# Side-chain swaps in a nanobody against ribosomal protein uL22

The target was bacterial uL22, a protein of the large ribosomal subunit. The site was a largely helical surface with neighboring loops, where nonpolar side chains sat among charged ones.

Target sequence: MEGKAIQRFVRVSPFKARRLIPLVKGKPVLEALAVLDFTPGKASHHLWKAIHSASMNLINKAGEIRVKEEDLYVKSVVIDEGPFFKRIRPMSLGRAGLIRKRTSHITVIVEERR

Starting nanobody: QVQLQESGGGLVQAGGSLRLSCKASGITLSEYLTTWYRQAPGKERELVALINPDGKTLTVDSVKGRFTISRDNVQNTVYLEMNNLKPEDTAVYYCNAINALRLENYWGQGTQVTVSS

Modelled complex:
Amino acid sequence: MEGKAIQRFVRVSPFKARRLIPLVKGKPVLEALAVLDFTPGKASHHLWKAIHSASMNLINKAGEIRVKEEDLYVKSVVIDEGPFFKRIRPMSLGRAGLIRKRTSHITVIVEERR
Amino acid sequence: QVQLQESGGGLVQAGGSLRLSCKASGITLSEYLTTWYRQAPGKERELVALINPDGKTLTVDSVKGRFTISRDNVQNTVYLEMNNLKPEDTAVYYCNAINALRLENYWGQGTQVTVSS
């Protein structure tokens, strides 16, 4: 049984998010969440939410079948590049700067292992 | 050179207690997420408990209330205190240390715990 979650238009760099994949892929969900919870940065926060959501989706899909969170594993994590946004930021001395903000689409699949 | 050395395993009767130790050299465990895993014969390795750098812990429901993870920063050692042991706790117990920012992942050799009826 699998659970899936997609976090679209997440305001994090795809490159930063992809660096976290080896730390969570194939691991127990509980360990993956602990690793990300104590890893600073926007990328870790959003990946945490994606893994948690995929886990809750699996548990909800199971219905009357009791599925323990401790038996869930991160099966796959895919980071796709999304559009970027341009932002104007005030700078010192009355200047304004243009900043490009990258986005990502985060897809997580979790699975039950008995 | 980084090494994790588990110790404290052995044979114990059901209801008994053991304390496992994971002593580190070459790294400072307070900078690492430290995890105890176990693997019973013919089964996959499973998470038991973990402690993060800031000292917060997590213990899986199957051993909650019986097992306690802790860290001694002076001794650079992480412990797993196991109480009210049951035959189903029989396994090789492994220590693992991870630092996500440095992309570091270290394993110990494992220590055998055997719980007899």

Nothing here was measured: the structures were predicted, and each outcome was a computed assessment of the modelled interface. Numbering runs sequentially along each chain and follows no antibody scheme. Both chains had a Glu31, so watch which one is meant.

At the start, the binder's Leu33 (CDR1) rested on target Ala34 and Val35. In CDR2, Leu50 met target Glu31 and Ala34, and Asn52 met Phe38. Framework Tyr37 hydrogen-bonded to target Glu31, while framework Leu47 covered Pro28 and Leu30.

Each round was compared with the template, meaning the best design up to that point.

## Round 1: L50P + L103Y

L50P + L103Y ranked far lower than the starting design and was dropped. Binder Leu50 had packed against target Glu31 and Ala34, while Leu103 in CDR3 only grazed Arg19 and Leu23. The variant had no reliable pose, so there were no new contacts to read. Proline may have distorted the CDR2 backbone, or tyrosine may have been too bulky, but the pair could not be separated.

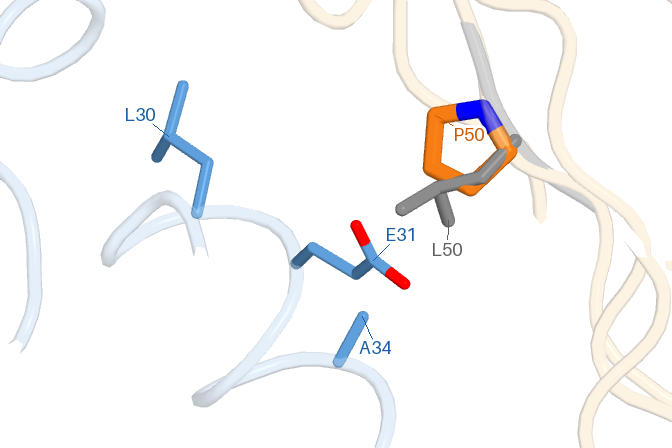
L50P laid onto the earlier pose near target Leu30, Glu31 and Ala34, with the old side chain gray, the new one orange and target residues blue. Here and below, any dashes link polar atoms that lie close in one sampled model; a bond that most other predictions lack is treated as absent in the text.

## Round 2: L58T + L103V

With L58T + L103V, the design ranked better and became the template. In CDR2, Thr58 packed on target Leu30 as leucine had. Val103 gave up the faint contact with target Arg19 and Leu23, and binder Leu47 picked up target Glu31. Smaller side chains may have let the surfaces settle together, though neither swap could claim the gain alone.

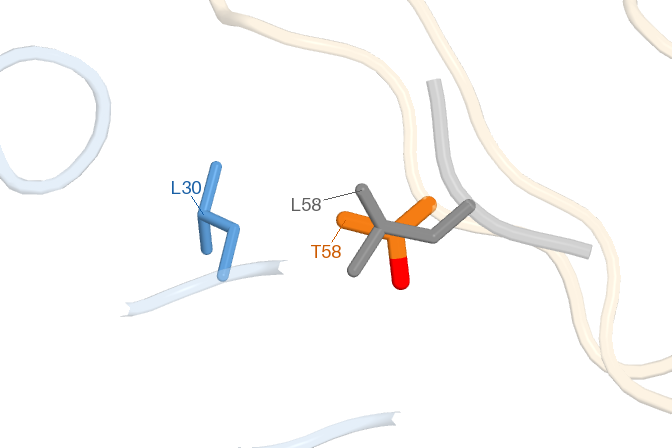
L58T beside target Leu30.

## Round 3: N105R

N105R ranked higher and was carried forward. Binder Asn105, in CDR3, had made no lasting contact. Arginine formed a salt bridge with target Glu31, hydrogen-bonded to the backbone of Leu23 and lay against Lys27, despite their shared positive charge.

Binder Ile98, Leu101 and Val103 also gained packing on target Glu31, Thr39 and Leu23 respectively, while Leu47 lost Glu31. A long, charged side chain apparently reached polar partners that asparagine could not.

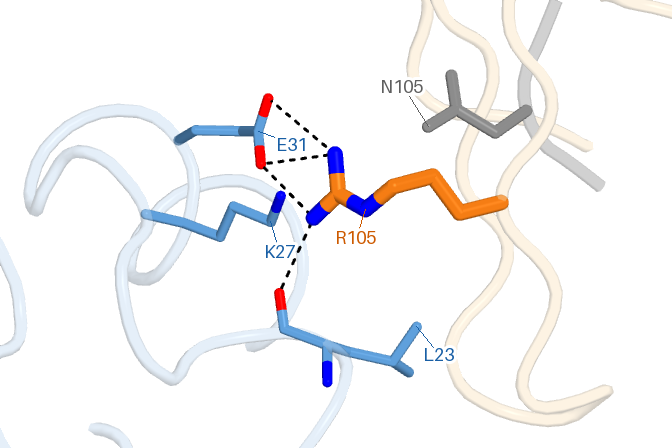
N105R with target Leu23, Lys27 and Glu31.

## Round 4: I98K + A100W

The CDR3 pair I98K + A100W ranked far worse, and the template stayed. Binder Ile98 had sat on target Glu31 and Val35, and Ala100 on Thr39. The model could not place the variant with confidence. Lysine might have paired with the glutamate, but it also put a charge by nonpolar Val35, and tryptophan needed far more room than alanine. Either could have been responsible.

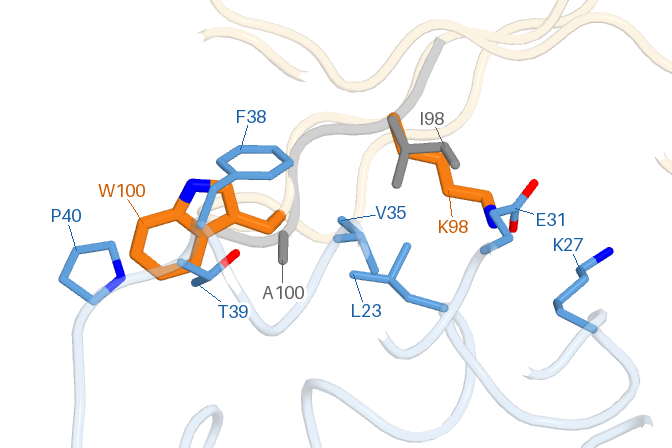
I98K + A100W laid onto the earlier pose, near target Leu23, Glu31, Val35, Phe38 and Thr39.

## Round 5: Y32L + N52F

Y32L + N52F was far less likely to bind, by the model, and was discarded. Binder Tyr32 (CDR1) had brushed target Phe38, and Asn52 had brushed Ala34 and Phe38. Afterward the pose shifted: Leu32 had no stable partner, and Phe52 lay on target Pro28 and Glu31. Binder Leu47 lost target Leu30, and Leu101 lost Thr39. The new aromatic contact seemed to come at the expense of the existing fit.

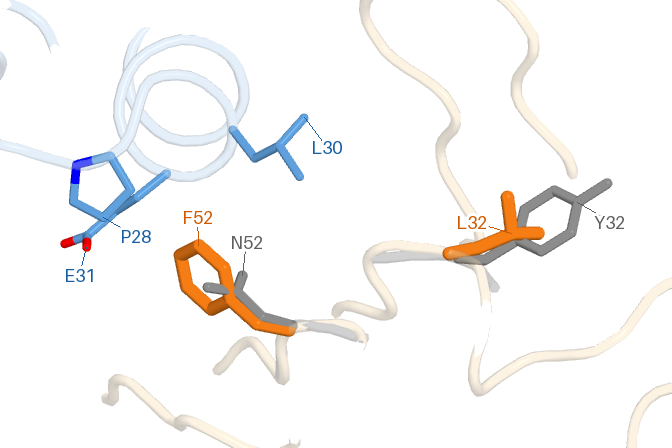
Y32L + N52F with the old binder laid onto the new pose, near target Pro28, Leu30 and Glu31.

## Round 6: L101I

L101I ranked about level with the template and was not kept. Leucine at this CDR3 position had touched target Thr39 and Pro40, whereas isoleucine touched only Pro40. The Thr39 contact therefore looked dispensable.

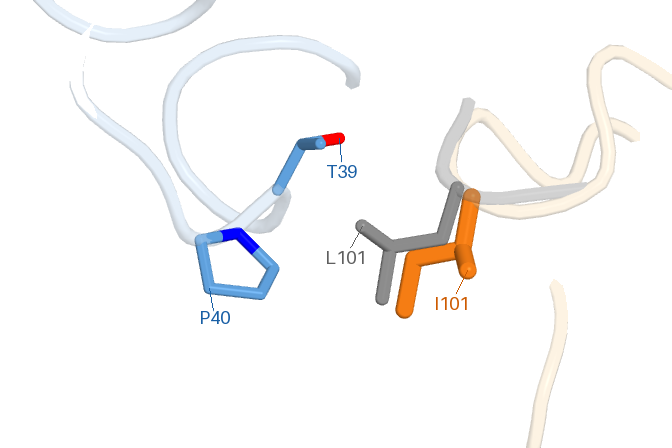
L101I next to target Thr39 and Pro40.

## Round 7: L50V + R105Q

L50V + R105Q ranked far lower and was rejected. Where binder Leu50 had packed on target Glu31 and Ala34, the shorter valine hardly reached Ala34. Gln105 traded arginine's salt bridge and backbone hydrogen bond for a hydrogen bond to target Lys27. Binder Leu33, Ile98 and Leu101 also lost target Phe38, Glu31 and Thr39 respectively. Both swaps removed contacts, so the blame could not be assigned.

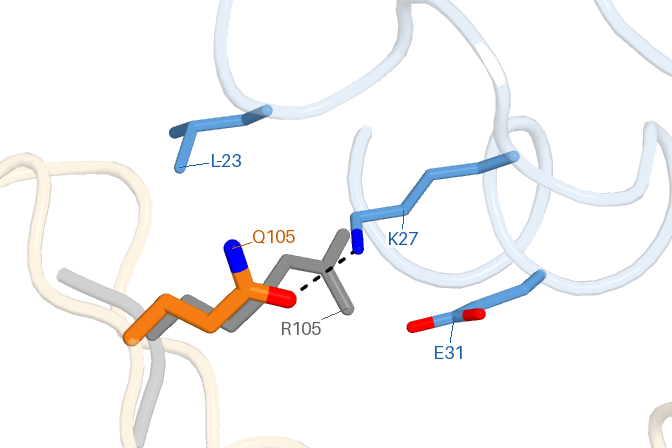
R105Q with target Leu23, Lys27 and Glu31.

## Round 8: L50I + N96D

The template also stayed after L50I + N96D, which ranked far worse. Binder Ile50 retained the packing on target Glu31 and Ala34. In CDR3, Asn96 had only skimmed target Glu31, and aspartate now put a negative charge beside that acid. Binder Leu101 lost Thr39 as well.

Repulsion was a plausible cause. However, every variant that replaced Leu50 had fallen sharply, so leucine's shape may also have mattered.

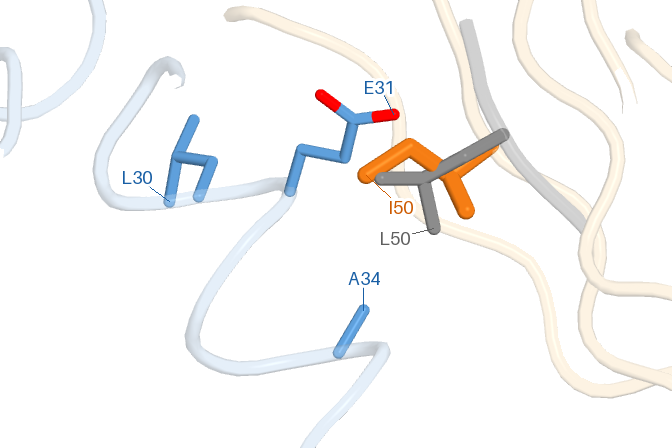
L50I against target Leu30, Glu31 and Ala34.

## Round 9: I98L + A100G

I98L + A100G was more likely to bind, by the model, and became the template. Binder Leu98 kept target Glu31 and Val35 and added Leu23. Gly100 replaced alanine's packing on Thr39 with light touches on target Leu20, Leu23, Val35 and Thr39. Binder Leu47 regained target Glu31, while Leu101 lost Thr39.

Together with round 4, this suggested that the patch suited a nonpolar residue at 98 and little bulk at 100, although neither was tested alone.

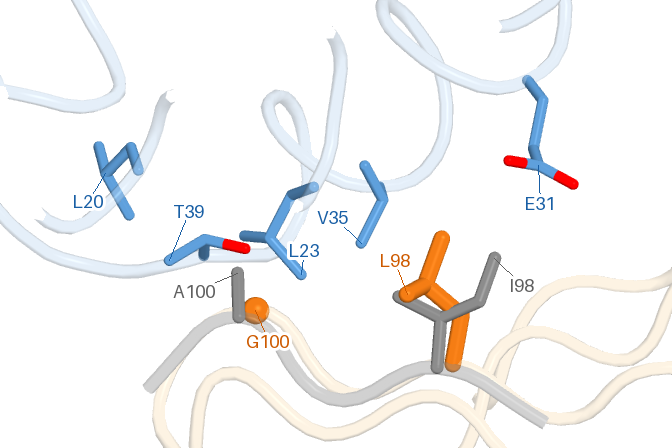
I98L + A100G among target Leu20, Leu23, Glu31, Val35 and Thr39.

## Round 10: E31D + R102L

E31D + R102L left the ranking essentially unchanged and was not adopted. This Glu31 was the binder's own, in CDR1. Neither it nor Arg102 in CDR3 engaged the target steadily before or after, which probably explained the indifference.

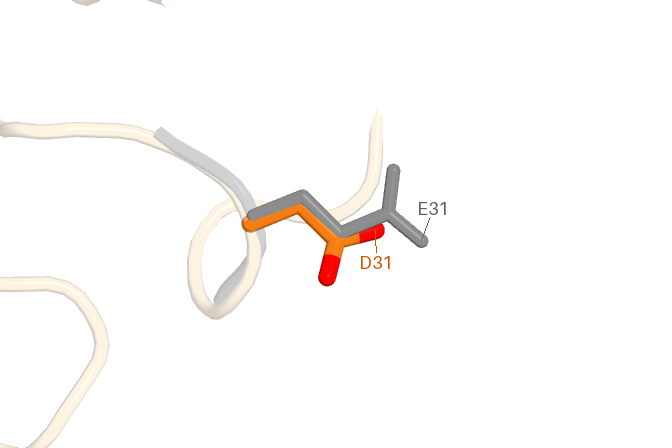
The binder's E31D, with no target residue close enough to draw.

## Round 11: L101I + E104A

L101I + E104A ranked about the same, so the template stood. Binder Ile101 held target Pro40 as leucine had. Position 104 in CDR3 only grazed target Leu23 as either glutamate or alanine, so its charge appeared to contribute little.

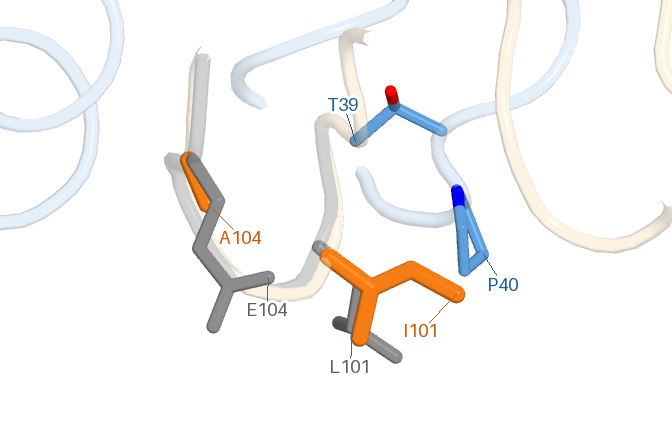
L101I + E104A near target Thr39 and Pro40.

## Round 12: T57I + L101I

T57I + L101I made no real difference to the rank and was set aside. Position 57 in CDR2 had no steady contact with either side chain, and Ile101 stayed on target Pro40. Binder Thr58 picked up packing on target Leu30 without evident benefit.

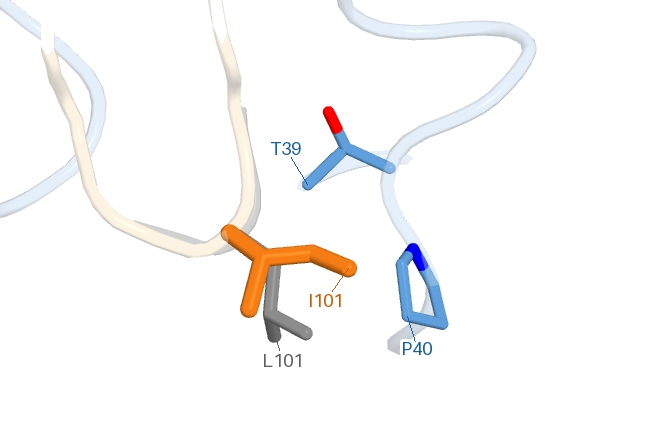
L101I by target Thr39 and Pro40.

## Round 13: T34M + L101I

The model rated T34M + L101I about as likely to bind as the template, which remained. Binder position 34 in CDR1 found no lasting partner even as the longer methionine. Ile101 kept target Pro40, and binder Leu47 lost target Glu31 at no apparent cost.

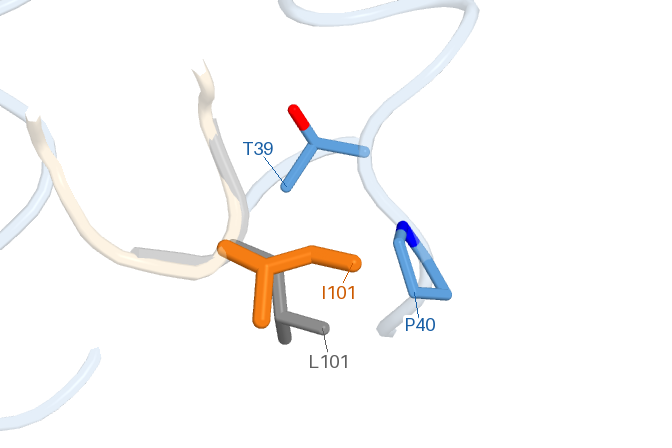
L101I alongside target Thr39 and Pro40.

## Round 14: E31D + T57I

E31D + T57I ranked on a par with the template and was not carried forward. Neither binder position held the target before or after. Binder Thr58 again gained target Leu30, as it had in the earlier T57I variant.

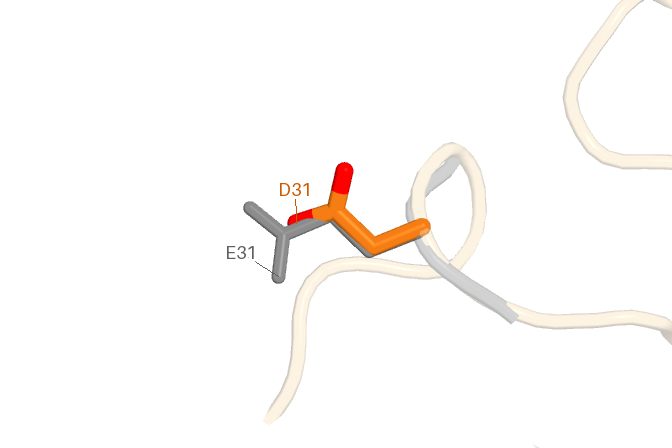
E31D on the binder, with no target residue within drawing range.

## Round 15: T35K

T35K alone ranked far worse and was dropped. Binder Thr35, in CDR1, had made only slight contact with target Glu31, and the lysine variant yielded no trustworthy pose. Opposite charges might have seemed a good match, but binder Tyr37, Leu50, Leu98 and Arg105 already surrounded that glutamate. There was probably no room for a long, charged side chain.

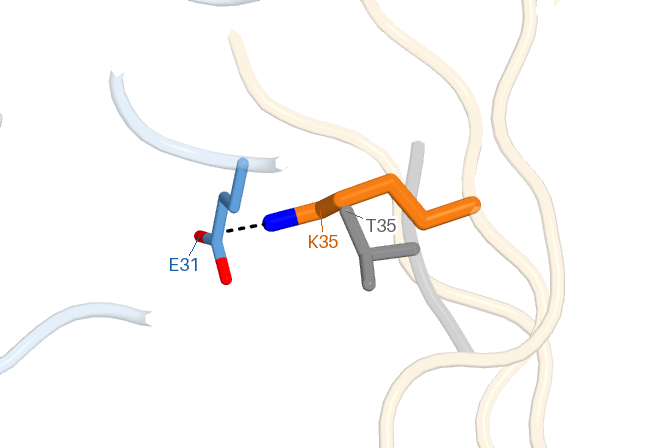
T35K near target Glu31.

## Round 16: R102L + E104A

For R102L + E104A, the rank hardly moved and the template was retained. Binder position 102 still lacked a steady partner, position 104 still skimmed target Leu23, and Leu47 lost target Glu31. Neither CDR3 charge seemed necessary.

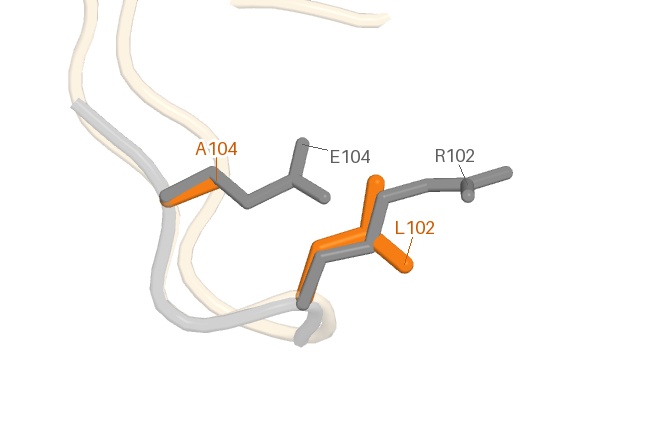
R102L + E104A, with no target residue near enough to show.

## Round 17: L101I

L101I, now alone on the current template, again ranked about equal and was not kept. Both isomers packed on target Pro40, which apparently accepted either branching pattern.

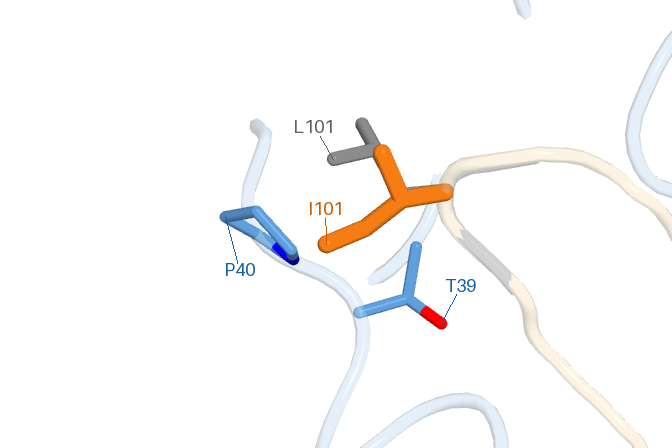
L101I with target Thr39 and Pro40.

## Round 18: R105E

R105E ranked about the same, leaving Arg105 in the template. Glutamate gave up arginine's bonds to target Glu31 and the Leu23 backbone, but formed a salt bridge with Lys27, which had been a like-charged neighbor. Binder Leu98 moved from target Leu23 to Lys27, and framework Asp61 gained a salt bridge with Lys68 and packing on Glu70.

With an acid and a base both in reach, position 105 could apparently use either charge. This also cautioned against blaming round 7 simply on the loss of arginine.

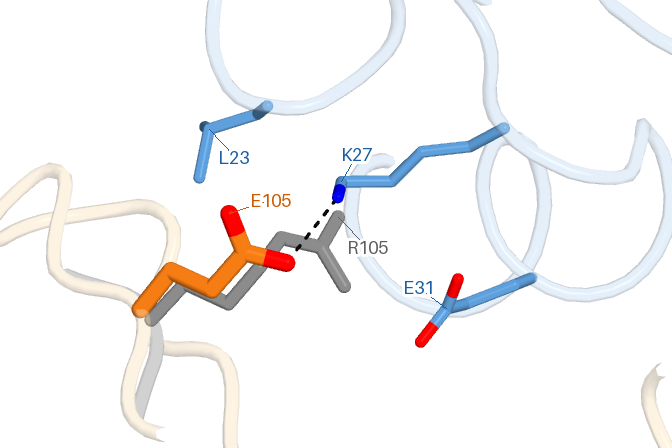
R105E with target Leu23, Lys27 and Glu31.

## The resulting design and what the target wants

The best design came from round 9 and carried L58T + I98L + A100G + L103V + N105R. It ranked far higher than the start, with a confidently predicted interface.

Final sequence: QVQLQESGGGLVQAGGSLRLSCKASGITLSEYLTTWYRQAPGKERELVALINPDGKTTTVDSVKGRFTISRDNVQNTVYLEMNNLKPEDTAVYYCNALNGLRVERYWGQGTQVTVSS

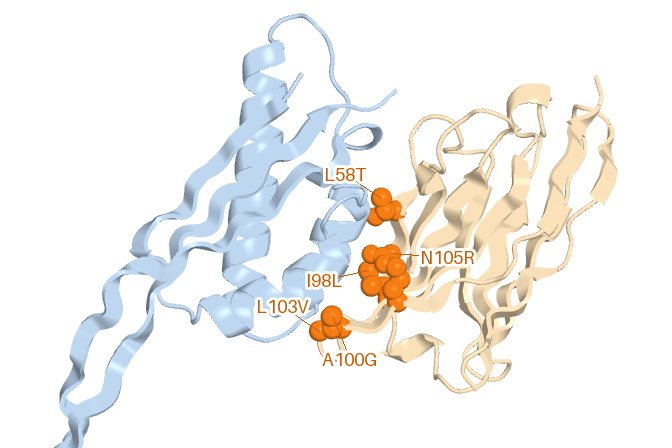
The whole final complex, with the target pale blue, the binder pale orange and side chains that differ from the start as orange spheres.

The predictions favored nonpolar cover for the target's helical face: binder Leu33 on Ala34 and Val35, Leu50 on Glu31 and Ala34, and Leu98 on Leu23, Glu31 and Val35. Around these, binder Pro53 met target Phe38, Val103 met Leu23, and leucine or isoleucine at 101 met Pro40. Small residues suited position 100.

Position 105 did best with a long, charged side chain, either arginine for target Glu31 or glutamate for Lys27. The framework contributed too, with Tyr37 hydrogen-bonded to target Glu31, Leu47 over Pro28 and Leu30, Val60 and the Asp61 backbone at Glu70, and Glu44 paired with Arg113. Binder positions 31, 34, 57, 102 and 104 tolerated the swaps tried but gained nothing.

The clearest thing to avoid, by the model, was lysine at binder position 35. Replacing Leu50, adding a charge at 96 or 98, putting large aromatics at 52, 100 or 103, and Y32L were also suspect, though each was seen only in a pair. Overall, the predictions favored snug aliphatic packing, with charges placed where they had both room and a partner.